The binder covered a patch of strands and loops on the probable septum site-determining protein MinC from Litorivicinus lipolyticus, a surface mixing aromatic, aliphatic and charged side chains. Nothing was measured in a lab: every structure and effect described here was computed.

Target sequence: MFALNATDYPLLILTLGSNDPVKLDQWFASSVTQAPDMLSRPWIIDLGSFPGHVDIGEMVRVCRKFGVTLAGVMGAGGGALSQASAMGLACLPNADHLAVLPVVQPAAEAPPSPAPVAPTADGARVVASPVRSGQQVWAQHQDLVLLGTVSAAAEVMADGNVHCYGTLRGRVAAGVSGNENARVFVRKLEAQVVSIAGVYMAEEELAALPQWGQSAMFSLVDHRLQVAALPDS

Starting binder: SRAKRHAEGNLRYLDYTPRKGFFSPLMLKILVEMVANNPELKNDPEIRREVRRIMRKYPEEYRREYEEILRQ

This is the structural model for those sequences.
Amino acid sequence: MFALNATDYPLLILTLGSNDPVKLDQWFASSVTQAPDMLSRPWIIDLGSFPGHVDIGEMVRVCRKFGVTLAGVMGAGGGALSQASAMGLACLPNADHLAVLPVVQPAAEAPPSPAPVAPTADGARVVASPVRSGQQVWAQHQDLVLLGTVSAAAEVMADGNVHCYGTLRGRVAAGVSGNENARVFVRKLEAQVVSIAGVYMAEEELAALPQWGQSAMFSLVDHRLQVAALPDS
Amino acid sequence: SRAKRHAEGNLRYLDYTPRKGFFSPLMLKILVEMVANNPELKNDPEIRREVRRIMRKYPEEYRREYEEILRQ
């Protein structure tokens, strides 16, 4: 007797940083050989930045070389899509088409633009690139500094303060571990939600503020959000 | 208590966002970890009932991991 069931199963998702199979080979050689438990699970390759410019056959060959079981690709287009389909790989839409789905996606948690060598235990996490719809960023144990736009349907969080020097259209939460002294600084306030330590203000109320579309600082006083204009911003 | 106020605020946030068509899986994770690591919250039946109610509004893939954390 055959049975068909559906269940959730964790997959490994590798987001390509290069379409060069030699670079993938080098990455596997340094990363996969030190973590053999990774080989026990199937992988999805997310083509994100290279939807039609990846040689899927070469990627499959490199995966086989290191014992990686490739179940499918995400975000493929053009010739790469045709190639992956012909090889029997699952072809998943990119994460932007799944904006209502969970954002355990590593790109949303992608190491922020990071070059940092040393663990920055108490500093600020700086994210220079825009935060796009469906992406989420969480700066654990530190401040978050956002230099780009935070899109609608994006969510950014920090245990400390949040500084947004772009346009904030999405959702922001500071002091998410209970720090009531955290503040949110926004150059251009168009947010869906602003929160400090569990106290939030939703877009309906934010849009009524004098600071809507302008710079603002949020703080928590007596369990209520207070909003002030920022000078010169 | 301060911890209970914070948890209740996060619960309201997590109730609000699905009504606007958005899910906040990171905030849910933060709430669940806050409750699991604070005995006052972990043993509060109102908080536990509200967390479970909110989790039912979320897709199952989010619920399963967090229900296991709360069971510990």

The binder had 72 residues, so any higher number below belongs to the target. Its first helix set H6 against S177, G178 and A197, and Y13 and Y16 against V193 and Y200. In the following loop, S24 hydrogen-bonded to E155, while the second helix covered Q136, W138, M157 and V176. Each mutant was compared with the template, the best design up to that point.

The first mutant combined N to L at position 10, F to E at 22 and L to F at 26. Its predicted binding was stronger, and it became the template. L10 grazed V176 and G198, E22 traded contact with Q192 for a salt bridge to R171, and F26 put an aromatic ring against the leucine's old partners, Q136, W138 and M157. Any of these could have outweighed the loss of the K20–E204 salt bridge and the R5–H223 hydrogen bond.

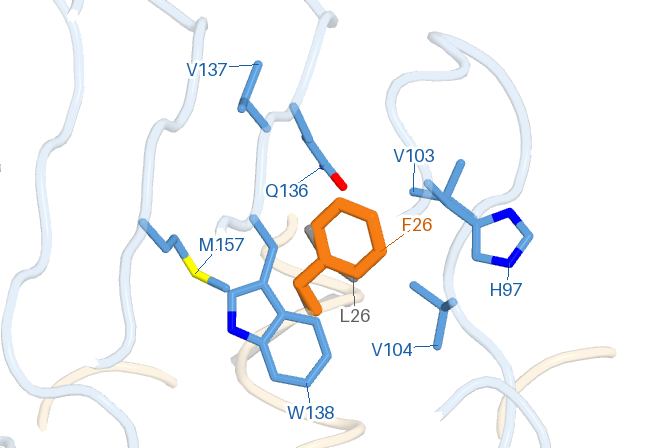
L to F at position 26 beside target Q136, W138 and M157, with the old side chain gray, the new one orange and target residues blue. Each close-up shows one of several predicted models, with close polar atoms joined by dashes; a bond that most other predictions lack is treated as absent in the text.

T to S at position 17, E to F at 22 and P to T at 25 together scored far below the template. The mutant could not be placed reliably on the target. E22 had paired with R171, P25 had rested on Q136 and T17 had lacked a steady partner, but the cause could not be isolated.

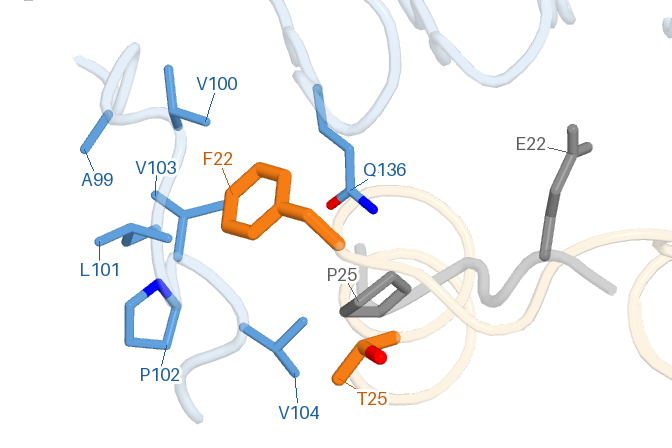
E to F at position 22 and P to T at 25, overlaid on the earlier pose near target Q136.

For K to I at position 29, the predicted effect was negative. The lysine had just reached W138, whereas isoleucine made no lasting contact, and the binder shifted. Such a faint contact hardly explained the drop.

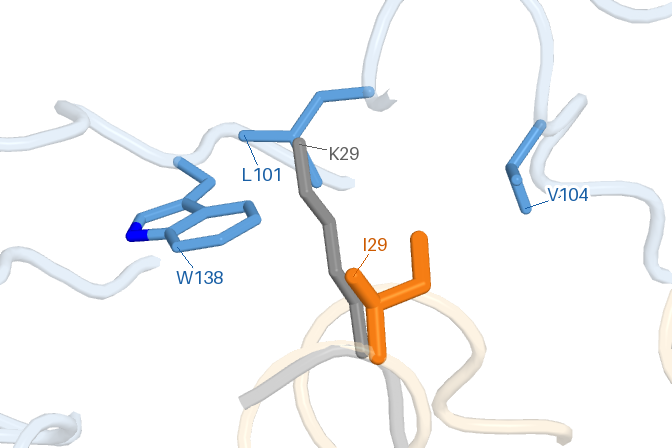
K to I at position 29 near target W138, with the old binder overlaid on the new pose.

Pairing P to I at position 18 with E to F at 22 strengthened predicted binding, and both edits were carried forward. F22 still lay against A153 and R171, without the salt bridge. Position 18 had no steady contact either way, though removing a proline may have eased the first helix. The binder moved, and salt bridges formed from R5 to E180 and from K20 to E204.

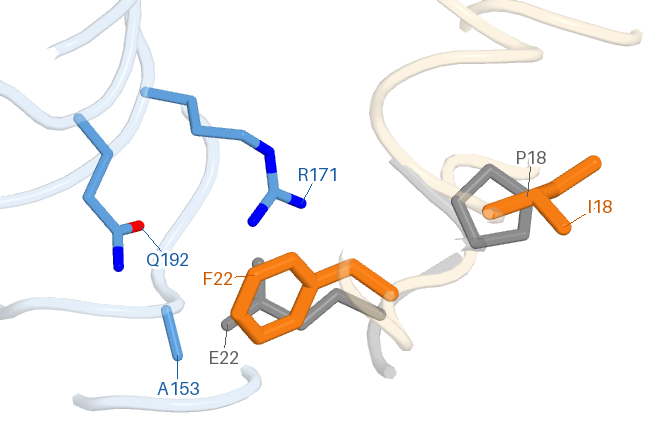
E to F at position 22 and P to I at 18, with target A153, R171 and Q192 and the old binder overlaid on the new pose.

With R to E at position 2, Y to E at 16 and F to Y at 26, predicted binding was much weaker. No dependable pose emerged. R2 had hydrogen-bonded to the G178 backbone, Y16 had covered V193, Y200 and A202, and F26 had lain against W138 and M157. Putting charge or a hydroxyl on those largely nonpolar surfaces was plausibly costly.

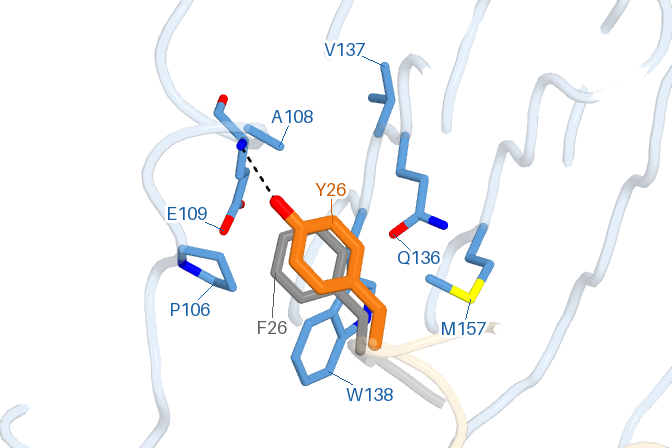
F to Y at position 26 beside target Q136, W138 and M157.

L to E at position 10 had a large negative predicted effect. The leucine had only brushed V176 and G198, yet the mutant had no convincing placement. A carboxylate there would probably lose water without finding a positive partner.

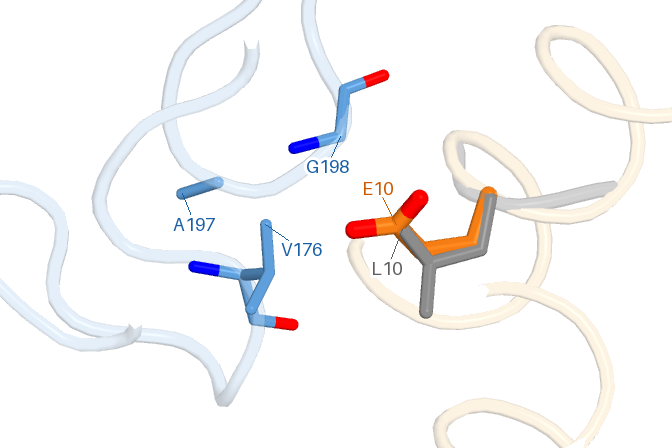
L to E at position 10, overlaid on the earlier pose near target V176, A197 and G198.

The mutant carrying T to Q at position 17, S to H at 24 and P to E at 25 scored far below the template. Its position on the target was uncertain. T17 had skimmed R171, S24 had hydrogen-bonded to E155 and P25 had met Q136. Histidine may have been too bulky for the serine's place, though the other edits could also have been responsible.

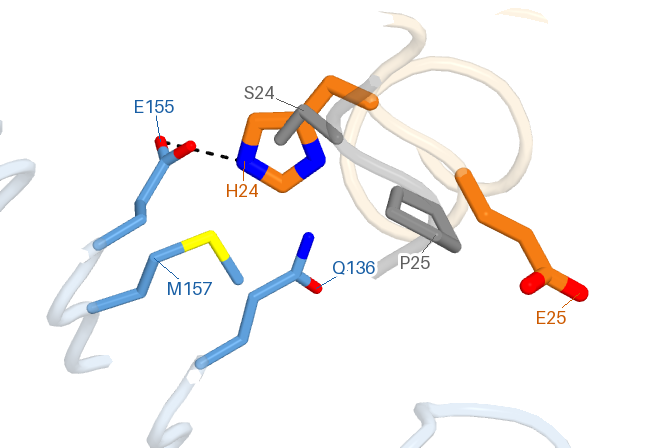
S to H at position 24 and P to E at 25 near target Q136, E155 and M157.

Predicted binding weakened with E to Y at position 33, E to R at 65 and Q to S at 72. None of these positions touched the target steadily before or after, so the contacts offered no explanation.

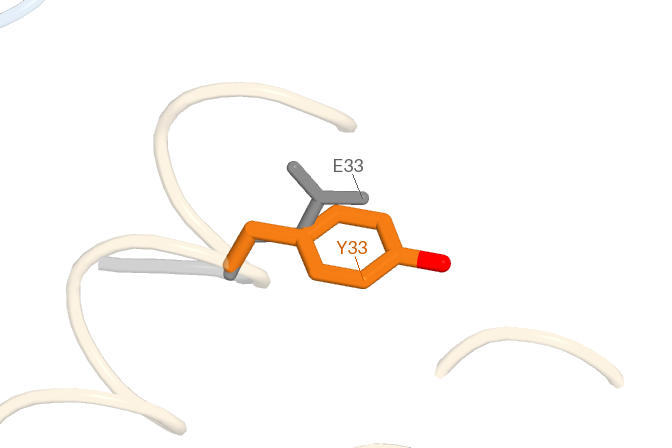
E to Y at position 33, with the old binder overlaid on the new pose and no target residue close enough to draw.

T to D at position 17 with M to A at 27 gave a strongly negative predicted effect. The binder found no reliable pose. M27 had nestled against M157 and V176, which alanine would struggle to reach, while aspartate added charge where T17 had grazed R171. Either could have mattered.

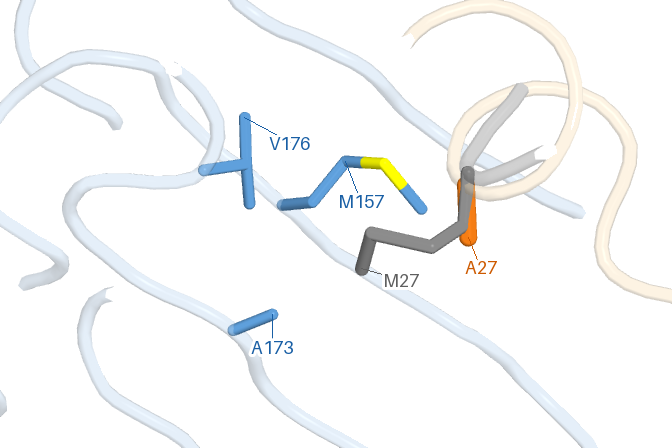
M to A at position 27, overlaid on the earlier pose near target M157, A173 and V176.

Y to M at position 13 and R to K at 19 left predicted binding much weaker. M13 kept V193 and Y200 but lost S195 and the hydrogen bond to E155, while K19 gave up a marginal contact with Y200. The R5–E180 salt bridge also disappeared. Tyrosine probably suited this site because its ring covered nonpolar surface while its hydroxyl reached the acid.

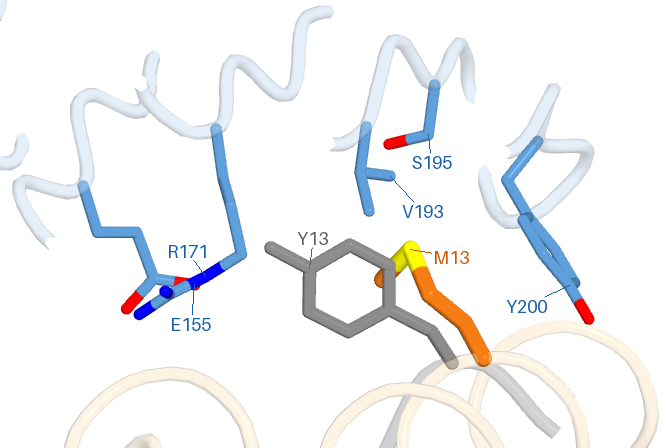
Y to M at position 13 among target E155, V193, S195 and Y200.

The combination of R to Y at position 12 and K to V at 29 scored far below the template. Y12 only skimmed Y200, as the arginine had, and position 29 had no steady partner in either design. The binder shifted, but the contacts did not account for so large a loss.

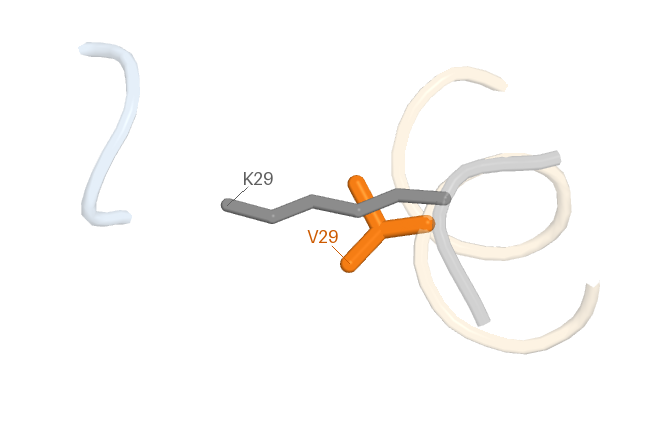
K to V at position 29, with the old binder overlaid on the new pose and no target residue within drawing range.

For H to Q at position 6 with F to L at 22, predicted binding was weaker. H6 had hydrogen-bonded to the V176 backbone and lain against S177, G178 and A197. In the shifted pose, Q6 offered only a hydrogen bond to the G178 backbone. L22 kept A153 and R171, making the lost histidine ring the likelier cause.

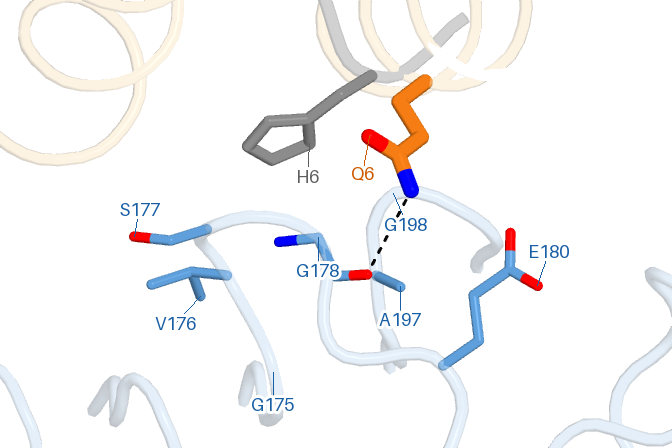
H to Q at position 6 beside target V176, S177, G178 and A197.

R to H at position 5 and G to L at 9 had a negative predicted effect. H5 lost the arginine's salt bridge to E180 and its hold on H223. L9 pressed against G198 and V199, where glycine had scarcely met G198, but its bulk may have displaced the helix: H6 lost A197, Y13 lost V193 and F22 lost A153.

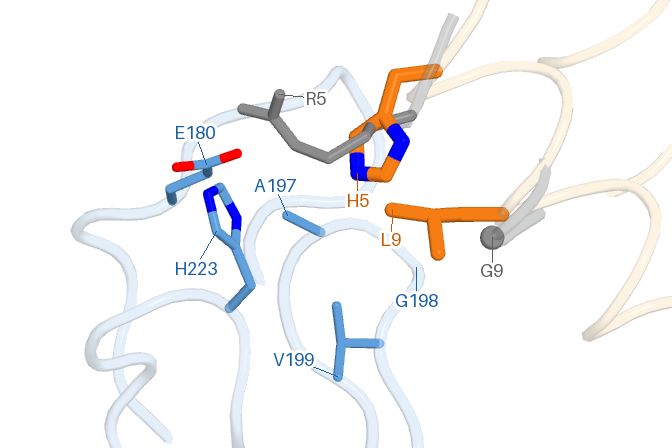
G to L at position 9 and R to H at 5 near target E180, G198, V199 and H223.

R to F at position 19 left predicted binding essentially unchanged, and the template stayed. The arginine's light touch on Y200 vanished as the binder shifted, and phenylalanine found no partner, suggesting that this contact contributed little.

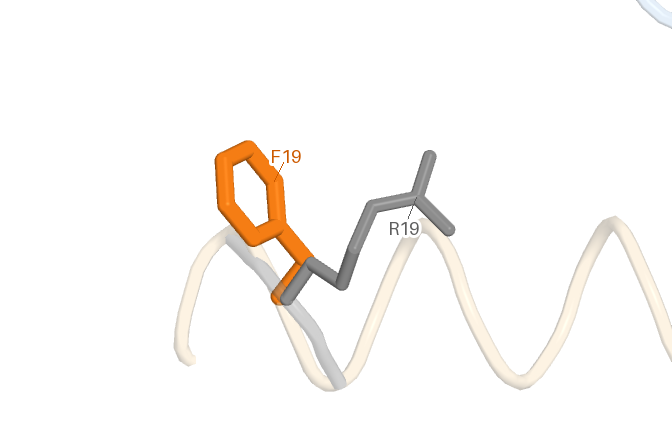
R to F at position 19, with the old binder overlaid on the new pose and no target residue near enough to show.

A mutant with T to E at position 17, S to A at 24 and K to Y at 29 scored far below the template. E17 formed a salt bridge with R171 but also approached the like-charged E155, and A24 could not hydrogen-bond to E155 as serine had. Y29 gained contact with W138 in the shifted pose. The poorer match to E155 may have outweighed these gains.

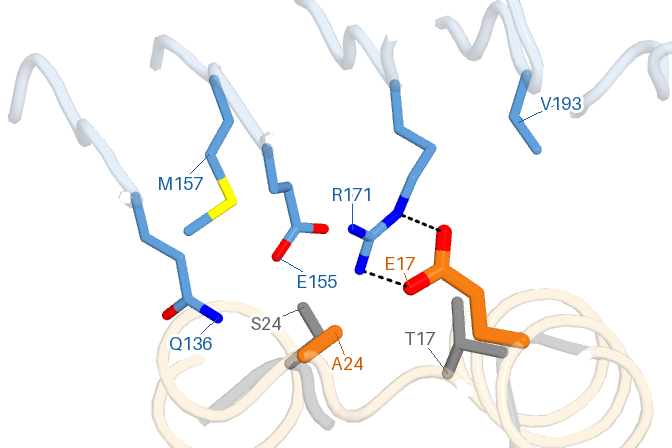
S to A at position 24 and T to E at 17 near target Q136, E155 and R171.

The predicted effect of M to R at position 34 was positive, and this mutant became the template. Methionine had made no lasting contact. With the binder repositioned, arginine lay against S177 and hydrogen-bonded to its backbone. A long hydrogen-bond donor apparently suited this target loop.

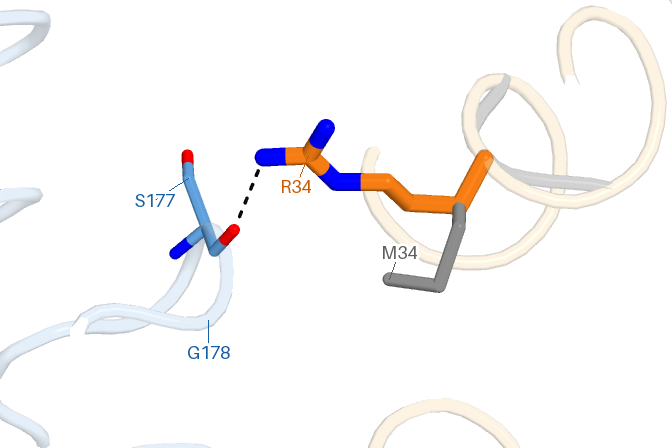
M to R at position 34 beside target S177 and G178, with the old binder overlaid on the new pose.

P to T at position 25 with M to I at 55 scored about level with the template, which was kept. Where proline had simply rested on Q136, threonine hydrogen-bonded to it through both backbone and side chain. The binder shifted and F26 reached V137, while position 55 had no steady contact. The added bonds brought no net predicted gain.

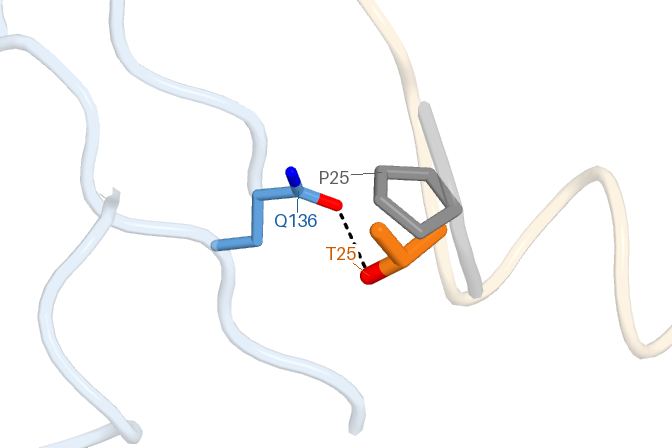
P to T at position 25 beside target Q136, with the old binder overlaid on the new pose.

With P to T at position 25, L to M at 28 and I to V at 30, predicted binding was stronger, and all three edits were kept. T25 again hydrogen-bonded to Q136, and F26 reached V137. V30 retained W138 and V176, while position 28 had no steady partner. Since T25 had appeared before without a gain, the smaller valine or M28 may have helped the helix settle into its shifted pose.

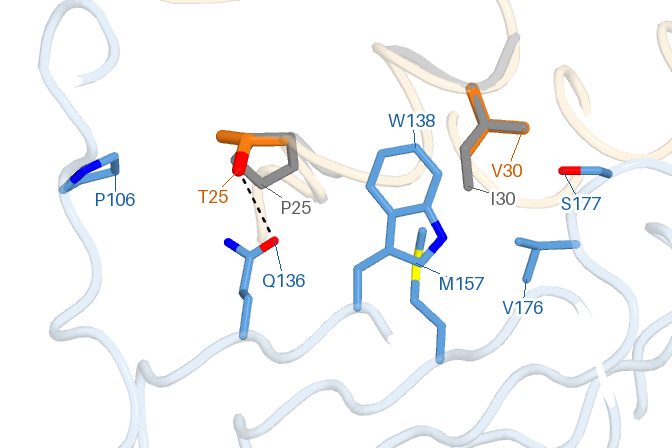
I to V at position 30 and P to T at 25 near target Q136, W138 and V176, with the old binder overlaid on the new pose.

That mutant was the best overall. It carried L10, I18, T25, F26, M28, V30 and R34, had a confidently modelled interface and scored far above the starting binder.

Final binder: SRAKRHAEGLLRYLDYTIRKGFFSTFMMKVLVERVANNPELKNDPEIRREVRRIMRKYPEEYRREYEEILRQ

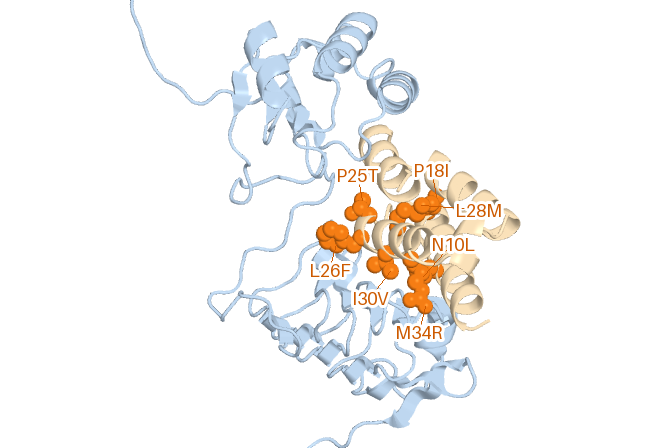
The final complex, with the target pale blue, the binder pale orange and side chains that differ from the start shown as orange spheres.

Against this target, the predictions favored a nonpolar center bordered by hydrogen bonds, although much of the evidence came from combined edits. Binder Y13 and Y16 supplied rings over V193 and Y200, and F22 covered A153 and R171. F26, M27 and V30 provided hydrophobic side chains for the patch formed by W138, M157 and V176. E155 was best met by the hydroxyls of Y13 and S24, while Q136 accepted a threonine at 25. The target loop from V176 to E180 suited histidine at 6 and arginines at 2, 5 and 34, with R34 the only gain traced to a single edit.

The predictions argued most directly against glutamate at binder position 10 and isoleucine at 29. More tentatively, they disfavored bulk at 9 or 24, a short side chain at 27, an acid at 16 and any replacement of T17, which was never edited alone.